The target is a GNAT family acetyltransferase from an unclassified Paenibacillus.

Target sequence: MIRLEQAVERDIEGIAHVHIESWKTTYRGLIADEFLDPITQERRVKLWLDIFASLQDDDRIVVGKDGDCVVAFAHGGKCREAELGYEGELYSIYILKEYQGMGLGQQLLNHIINHLRSKGNTSMMAWVLEGNPSIDFYLRMGGKPFSSKEIQIGNEVKREIAIGWSLVE

Starting binder sequence: MKTLEERIEEYRRSRKPPKSYEAAYELFSLMMSGREAELREILRERFGDRAEEILEQVEQAYDFAYTSNSLGAFEIAINALAYIIEQ

Predicted complex (target, then binder):
Amino acid sequence: MIRLEQAVERDIEGIAHVHIESWKTTYRGLIADEFLDPITQERRVKLWLDIFASLQDDDRIVVGKDGDCVVAFAHGGKCREAELGYEGELYSIYILKEYQGMGLGQQLLNHIINHLRSKGNTSMMAWVLEGNPSIDFYLRMGGKPFSSKEIQIGNEVKREIAIGWSLVE
Amino acid sequence: MKTLEERIEEYRRSRKPPKSYEAAYELFSLMMSGREAELREILRERFGDRAEEILEQVEQAYDFAYTSNSLGAFEIAINALAYIIEQ
Repeated sequence: MIRLEQAVERDIEGIAHVHIESWKTTYRGLIADEFLDPITQERRVKLWLDIFASLQDDDRIVVGKDGDCVVAFAHGGKCREAELGYEGELYSIYILKEYQGMGLGQQLLNHIINHLRSKGNTSMMAWVLEGNPSIDFYLRMGGKPFSSKEIQIGNEVKREIAIGWSLVE
Repeated sequence: MKTLEERIEEYRRSRKPPKSYEAAYELFSLMMSGREAELREILRERFGDRAEEILEQVEQAYDFAYTSNSLGAFEIAINALAYIIEQ
């Protein structure tokens, strides 16, 4: 049984591990290896320490645990692009590959949605890279595409799709 | 002197392309590739006494870029870093 818990600082090592491994399994073949291969545990732990130190009231990090082992997480809060007209944002949701397909994604997403709703948010959005199979998950969870953009990273141009949810239901 | 966070917000609002995008991408790429010794050497040569300040900004840009599902965070981070090195 996988337990969902609000994340605490003790979970940072596990969150960093899931983050690194899930990026590799999610984005391999979709973005250049130079974005994936150099990621280290040490650097990712530093990232999460900074995130924990600056959490705001709307922010929520939830972990999924198998025993004491972090196997998944989600992170959301206030939308960082206010001009899009959405109040909340799902910043990340990642599940170790061997734990996918067990309904854990829906539980994590619902935890973030419930938190954002409890803080008075009436909407949430997420960005998803075109070609990422996670878009199918977002659509099944009731998300609707509402925008897209091209992004340039070095010499590459990628397309991202914005998915939105109403939280008033 | 503005912080990286202020430059991120500035870029989000204006989307004004900086002059130093390629220089910022070079620094970002060295951080991304784990070539920190080479990054430090280049920073000392180009920024002198500001080298440690700029290194911190490169690290913050790198960390910001990896905070979300959105690869647009990379674009924002590199453009904001370019604003930093121009100031």

All structures and binding effects here are computed, so however plausible they seem, they remain predictions and not measurements.

Q: Can you tell me if changing the binder's glutamate 75 to aspartate compromises predicted binding?

A: No, predicted binding is intact. Glu75, in helix 5, rests against target Ile151, and the shorter aspartate reaches both Ile151 and Gln152. The pose shifts, costing binder Tyr66 its contacts with target Trp23 and Arg44, and binder Ser70 its hydrogen bond to target Glu160. With no net gain, the starting design remains the baseline, the best so far, on which each mutant is built.

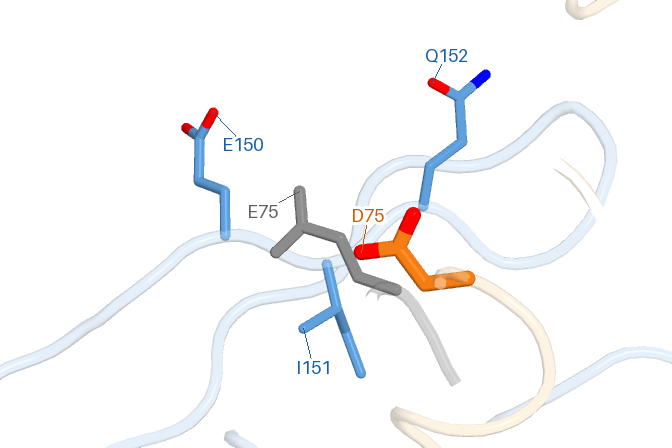
Glutamate 75 to aspartate near target Glu150, Ile151 and Gln152, with the old side chain gray, the new one orange and target residues blue. In every panel, a dashed line is a polar contact in that particular model; the text follows the consensus of the predictions, so the two can differ.

Q: Does serine 33 to methionine make this a better binder in the model?

A: No, it is no different. Ser33, in helix 2, only grazes target Pro38. Methionine leans against target Glu34, but the binder's neighboring Met32 loses that same contact, so the exchange seems to cancel out.

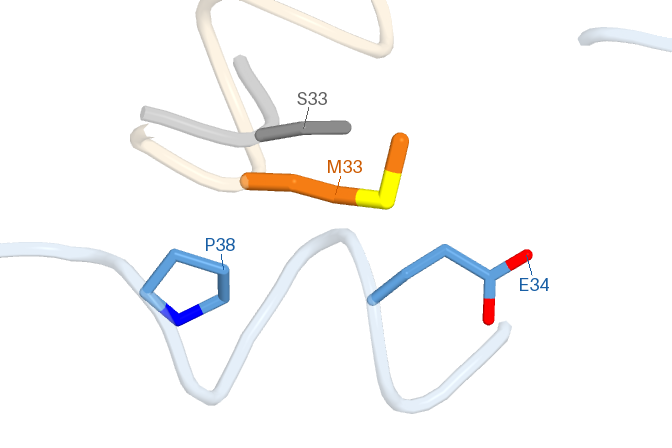
Serine 33 to methionine, beside target Glu34 and Pro38.

Q: Is tyrosine 25 to asparagine expected to increase affinity for the target?

A: No, a decrease is expected. Tyr25, in helix 2, lies against Gly154 in a target loop. Glycine leaves its backbone exposed for a broad ring to cover, which a small amide would probably do poorly. The mutant cannot be placed reliably on the target.

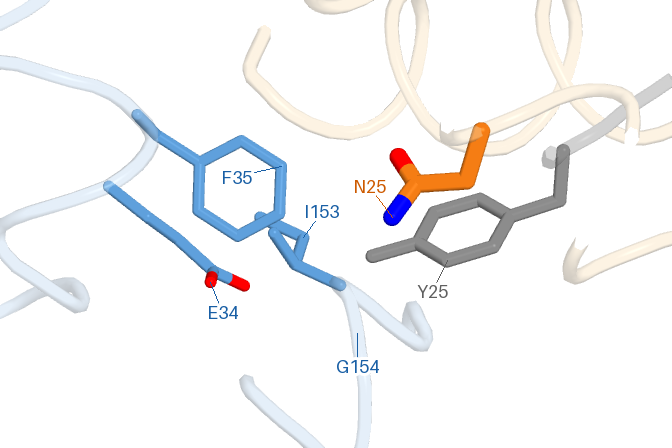
Tyrosine 25 to asparagine, with target Glu34, Phe35, Ile153 and Gly154.

Q: Any predicted binding penalty from asparagine 69 to histidine together with phenylalanine 74 to serine?

A: Yes, a large one. Asn69, in the loop before helix 5, pairs its backbone with target Tyr91 and hydrogen-bonds to target Tyr27, Tyr94 and Tyr138. Phe74, in helix 5, nestles against target Trp23, Phe35 and Ile153. A rigid histidine ring might disturb the polar network, and serine gives up hydrophobic bulk, but no dependable pose emerges and the blame cannot be divided.

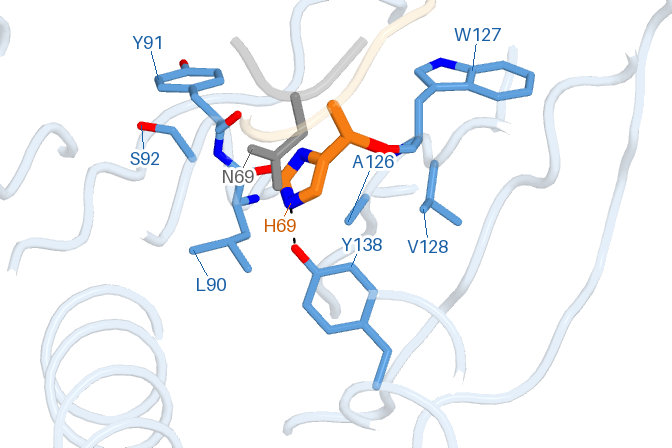
Asparagine 69 to histidine, among target residues including Tyr91, Ser92, Trp127 and Tyr138.

Q: Is the interaction likely to be reinforced by arginine 15 to leucine plus glutamate 36 to arginine?

A: No, it is likely to be badly undermined. Arg15, in a binder loop, sits near the like charge of target Lys149, while Glu36, in helix 3, has no lasting contact. Removing a repulsion sounds helpful, yet the mutant's placement becomes uncertain. The old contacts do not explain this.

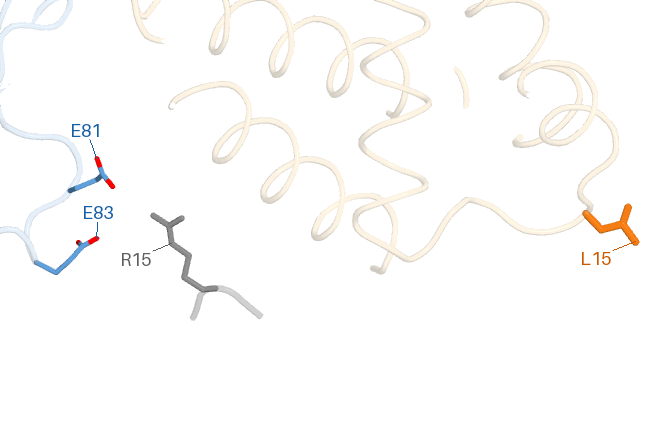
Arginine 15 to leucine, laid onto the earlier design's pose near target Glu81 and Glu83.

Q: Can you tell me if serine 33 to alanine compromises modelled binding?

A: No, modelled binding holds steady. Alanine brushes target Pro38 just as serine does. Since methionine is also tolerated, this position appears to contribute little. The baseline is still the starting design.

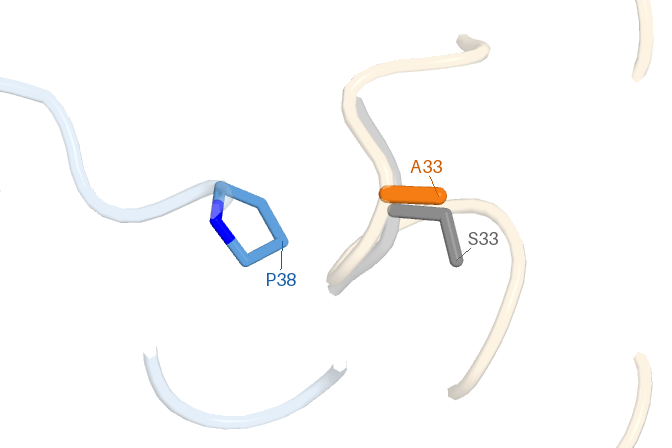
Serine 33 to alanine, next to target Pro38.

Q: Do alanine 37 to glutamate and serine 70 to alanine make a better predicted binder?

A: Yes, they do, and this mutant becomes the baseline. Position 37, in helix 3, has no stable target contact before or after. At loop position 70, alanine keeps serine's contact with target Trp127 but gives up the hydrogen bond to target Glu160. Binder Glu75 moves from target Ile151 to Gln152, while binder Tyr21 loses its bond to the target's Gly154 backbone and binder Asn69 leaves target Ser92. A methyl group may suit the tryptophan ring, but the contacts offer no clear explanation, and neither substitution can be credited alone.

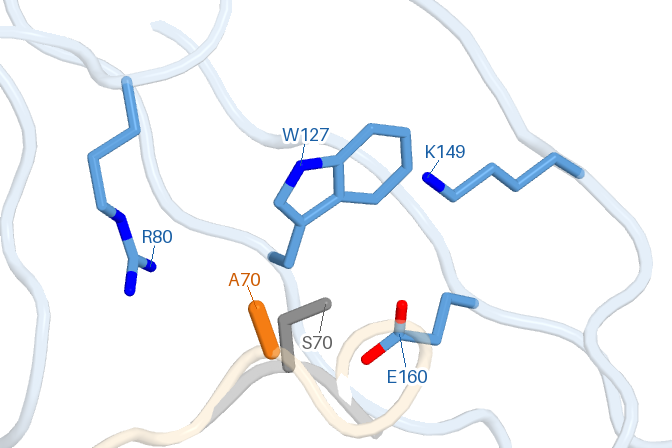
Serine 70 to alanine, with target Arg80, Trp127, Lys149 and Glu160.

Q: Is glutamate 9 to isoleucine, combined with phenylalanine 74 to asparagine, expected to raise affinity?

A: No, a steep drop is expected. Glu9, in helix 1, has no regular partner on the target, whereas Phe74 covers the hydrophobic patch of target Trp23, Phe35 and Ile153. As in the mutant carrying serine at 74, no trustworthy pose is found. A small polar residue probably serves this patch badly, although both mutants contain another substitution.

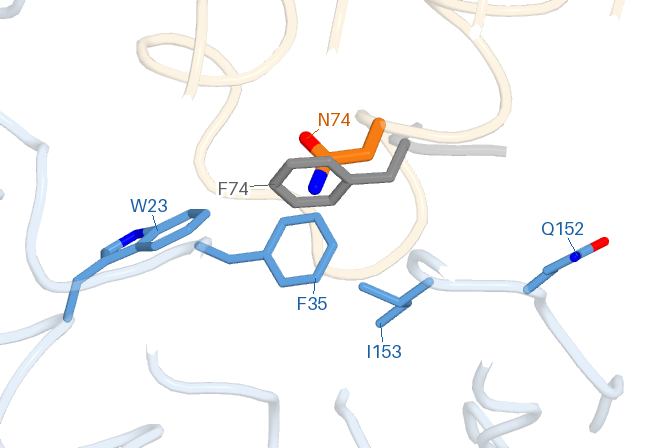
Phenylalanine 74 to asparagine, laid onto the earlier design's pose by target Trp23, Phe35, Gln152 and Ile153.

Q: Any computed binding penalty from leucine 71 to valine?

A: Yes, a penalty. Leu71, in helix 5, reaches target Trp23, Tyr27, Ile31 and Ile153. Valine keeps Tyr27 and the backbone hydrogen bond to target Glu160, but trades the others for target Leu129 and Ile151. Being hydrophobic is apparently not enough here; leucine's extra reach seems to matter.

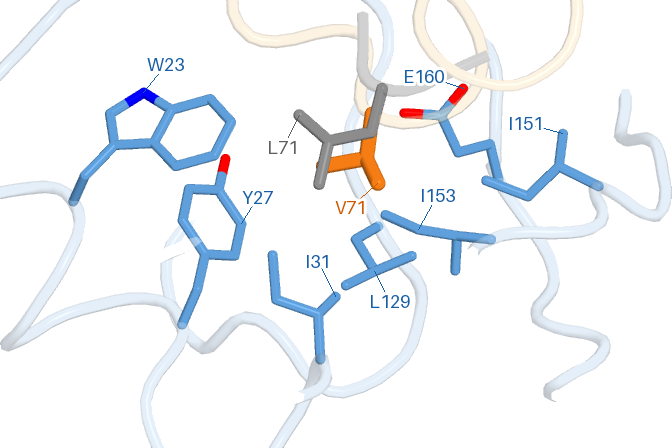
Leucine 71 to valine, surrounded by target residues including Trp23, Tyr27, Ile31, Leu129 and Ile153.

Q: Is methionine 32 to glutamate likely to reinforce the interaction?

A: No, it is likely to weaken it severely. Met32, in helix 2, lies across target Glu34 and Phe35. Glutamate would bring a negative charge up to another acid and an aromatic ring, a plausible reason why the model finds no convincing placement.

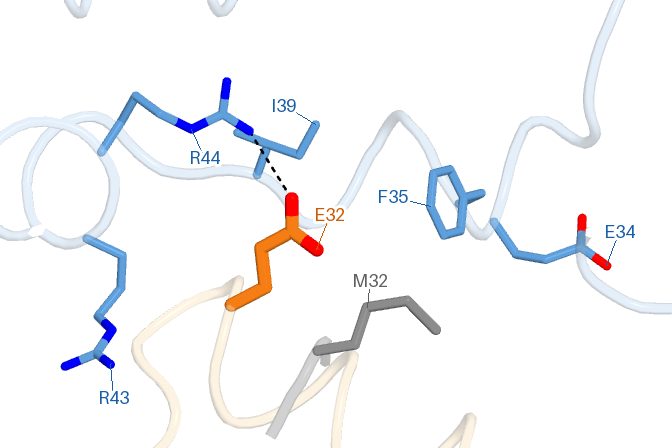
Methionine 32 to glutamate, near target Glu34, Phe35, Ile39, Arg43 and Arg44.

Q: Can you tell me if tyrosine 66 to phenylalanine compromises predicted binding?

A: Yes, predicted binding is compromised. Both rings, carried on helix 4, fit against target Trp23, Ile39 and Arg44, but only tyrosine can hydrogen-bond to the backbone of target Phe35. Other contacts rearrange, with binder Tyr25 and Met32 both letting go of target Glu34. The missing hydroxyl bond is the simplest explanation.

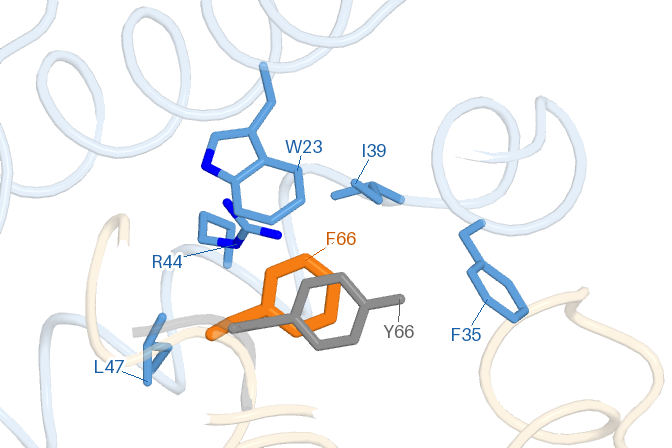
Tyrosine 66 to phenylalanine, with target Trp23, Phe35, Ile39, Arg44 and Leu47.

Q: Does tyrosine 21 to phenylalanine make this a better binder, as modelled?

A: No, a much worse one. In the baseline, Tyr21 of helix 2 only skims target Gln152 and Gly154. Phenylalanine makes no consistent contact, and binder Phe74 slips off target Ile153. The hydroxyl may help seat the binder against this loop, but such light contacts hardly account for so large an effect.

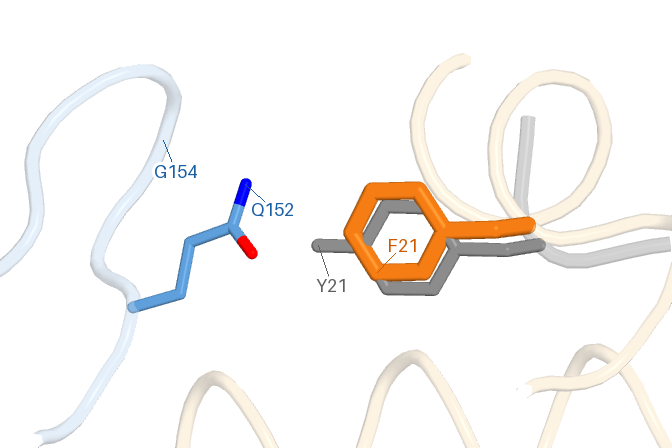
Tyrosine 21 to phenylalanine, beside target Gln152 and Gly154.

Q: Are serine 68 to proline and glycine 72 to isoleucine together expected to increase affinity?

A: No, a large decrease is expected. Loop residue Ser68 hydrogen-bonds to target Arg80 and touches target Tyr91; proline merely rests against Arg80. In helix 5, Ile72 keeps glycine's backbone bond to target Glu160 and adds contacts with target Trp127, Lys149 and Ile151, while binder Glu75 loses its hold on target Gln152. A stiffened loop, crowding at 72, or both could outweigh the added contacts.

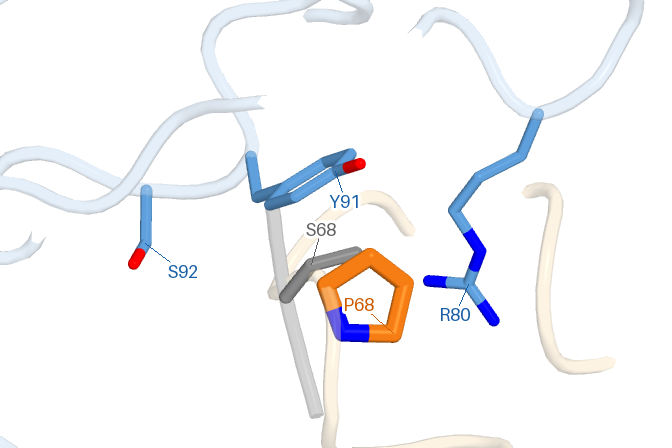
Serine 68 to proline, near target Arg80, Tyr91 and Ser92.

Q: Any predicted binding penalty from glutamate 59 to tyrosine with tyrosine 66 to alanine?

A: Yes, a heavy one. Both lie in helix 4. Tyr59 settles against target Arg43, which glutamate scarcely reaches in the baseline. Ala66, however, forfeits the ring's snug fit and its bond to the target's Phe35 backbone, only brushing target His19, Arg44 and Leu47. Since even phenylalanine at 66 fares worse, alanine is the likelier cause, though it is not tested alone.

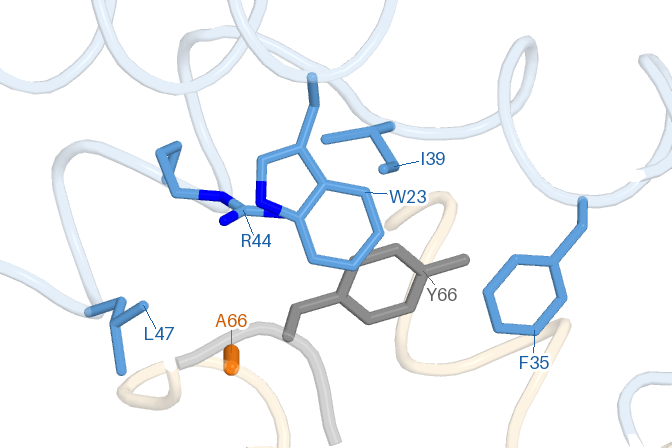
Tyrosine 66 to alanine, facing target Trp23, Phe35, Ile39, Arg44 and Leu47.

Q: Is the interaction likely to be reinforced by methionine 31 to glutamate?

A: No, it is likely undermined. Met31, in helix 2, lightly touches target Arg43. Glutamate might seem a natural partner for arginine, but it forms no salt bridge or other lasting contact. Binder Tyr66 gains a backbone bond to target Arg44, while binder Phe74 loses target Ile153. Methionine may help position the helix, though the contacts leave this open.

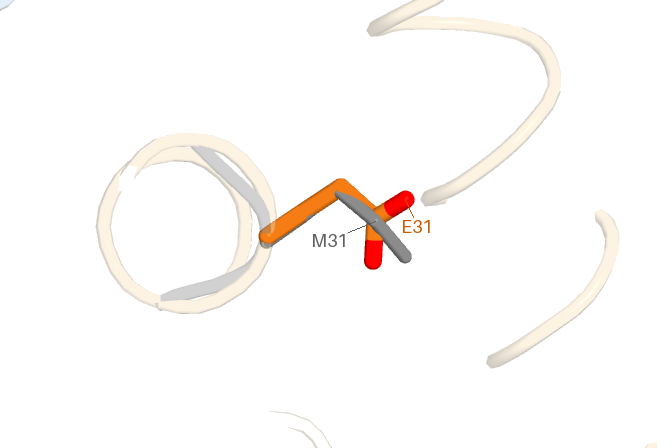
Methionine 31 to glutamate, with the old binder laid onto the new pose and no target residue close enough to draw.

Q: Can you tell me if arginine 12 to lysine plus glutamate 59 to lysine compromises computed binding?

A: Yes, computed binding suffers greatly. Arg12, in helix 1, hydrogen-bonds to the backbone of target Arg80 despite their like charges, and lysine may not reproduce that bond. Lysine at 59 would put a positive charge near target Arg43. Either could contribute, and the mutant has no reliable pose to inspect.

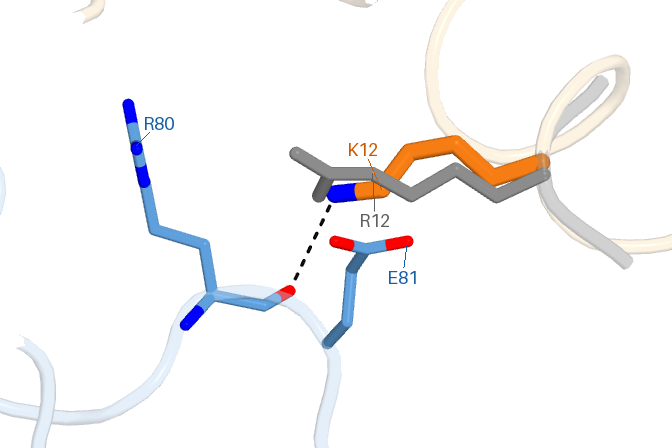
Arginine 12 to lysine, by target Arg80 and Glu81.

Q: Does asparagine 69 to glutamine make this a better binder in the prediction?

A: Yes, it does, and the substitution is kept. Gln69 preserves the backbone pairing with target Tyr91 and the hydrogen bond to target Tyr138. It gives up the bond to target Tyr94, but touches target Ser92 and bonds to the backbones of target Ile93 and Trp127. The extra methylene probably lets the flexible amide reach these strands.

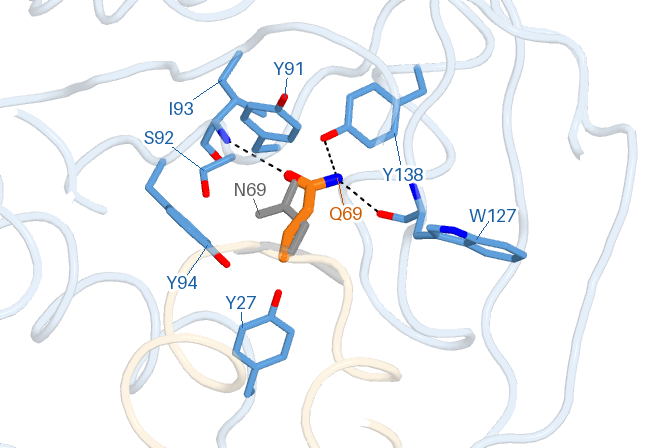
Asparagine 69 to glutamine, among target residues including Tyr91, Ser92, Ile93, Tyr94, Trp127 and Tyr138.

The best design overall carries alanine 37 to glutamate, serine 70 to alanine and asparagine 69 to glutamine. It is predicted to bind far better than the starting design, with a confidently modelled interface.

Final binder sequence: MKTLEERIEEYRRSRKPPKSYEAAYELFSLMMSGREEELREILRERFGDRAEEILEQVEQAYDFAYTSQALGAFEIAINALAYIIEQ

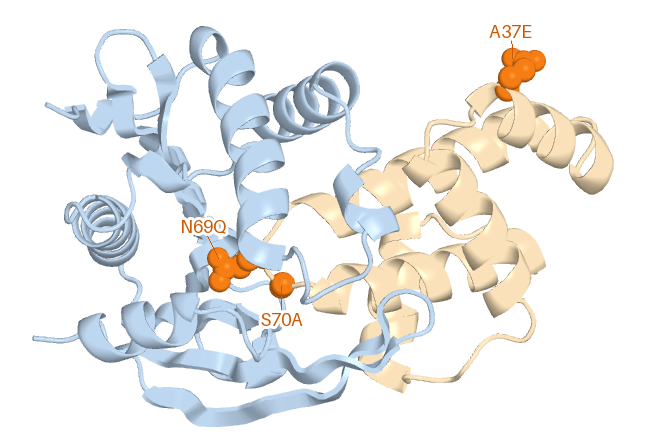
The whole final complex, with the target pale blue, the binder pale orange and the side chains that differ from the start as orange spheres.

For this target, the predictions favor a binder whose positions 66 to 74 combine hydrophobic fit with backbone hydrogen bonds. They favor tyrosine at 66, with both ring and hydroxyl; glutamine at 69, bonding into the target's strands; and leucine at 71, reaching the patch around target Trp23. Mutants with paired substitutions also suggest, less firmly, keeping serine at 68, alanine at 70, glycine at 72 and phenylalanine at 74. On binder helix 2, tyrosines at 21 and 25 and methionines at 31 and 32 are preferred, while position 33 is tolerant and 75, in helix 5, accepts either acid.

The predictions argue against shortening the binder's hydrophobic anchors, removing the hydroxyl from its Tyr21 or Tyr66, and placing an acid at 31 or 32. Positive charge at 36 or 59, toward target Arg43, is also suspect, although neither is tested alone.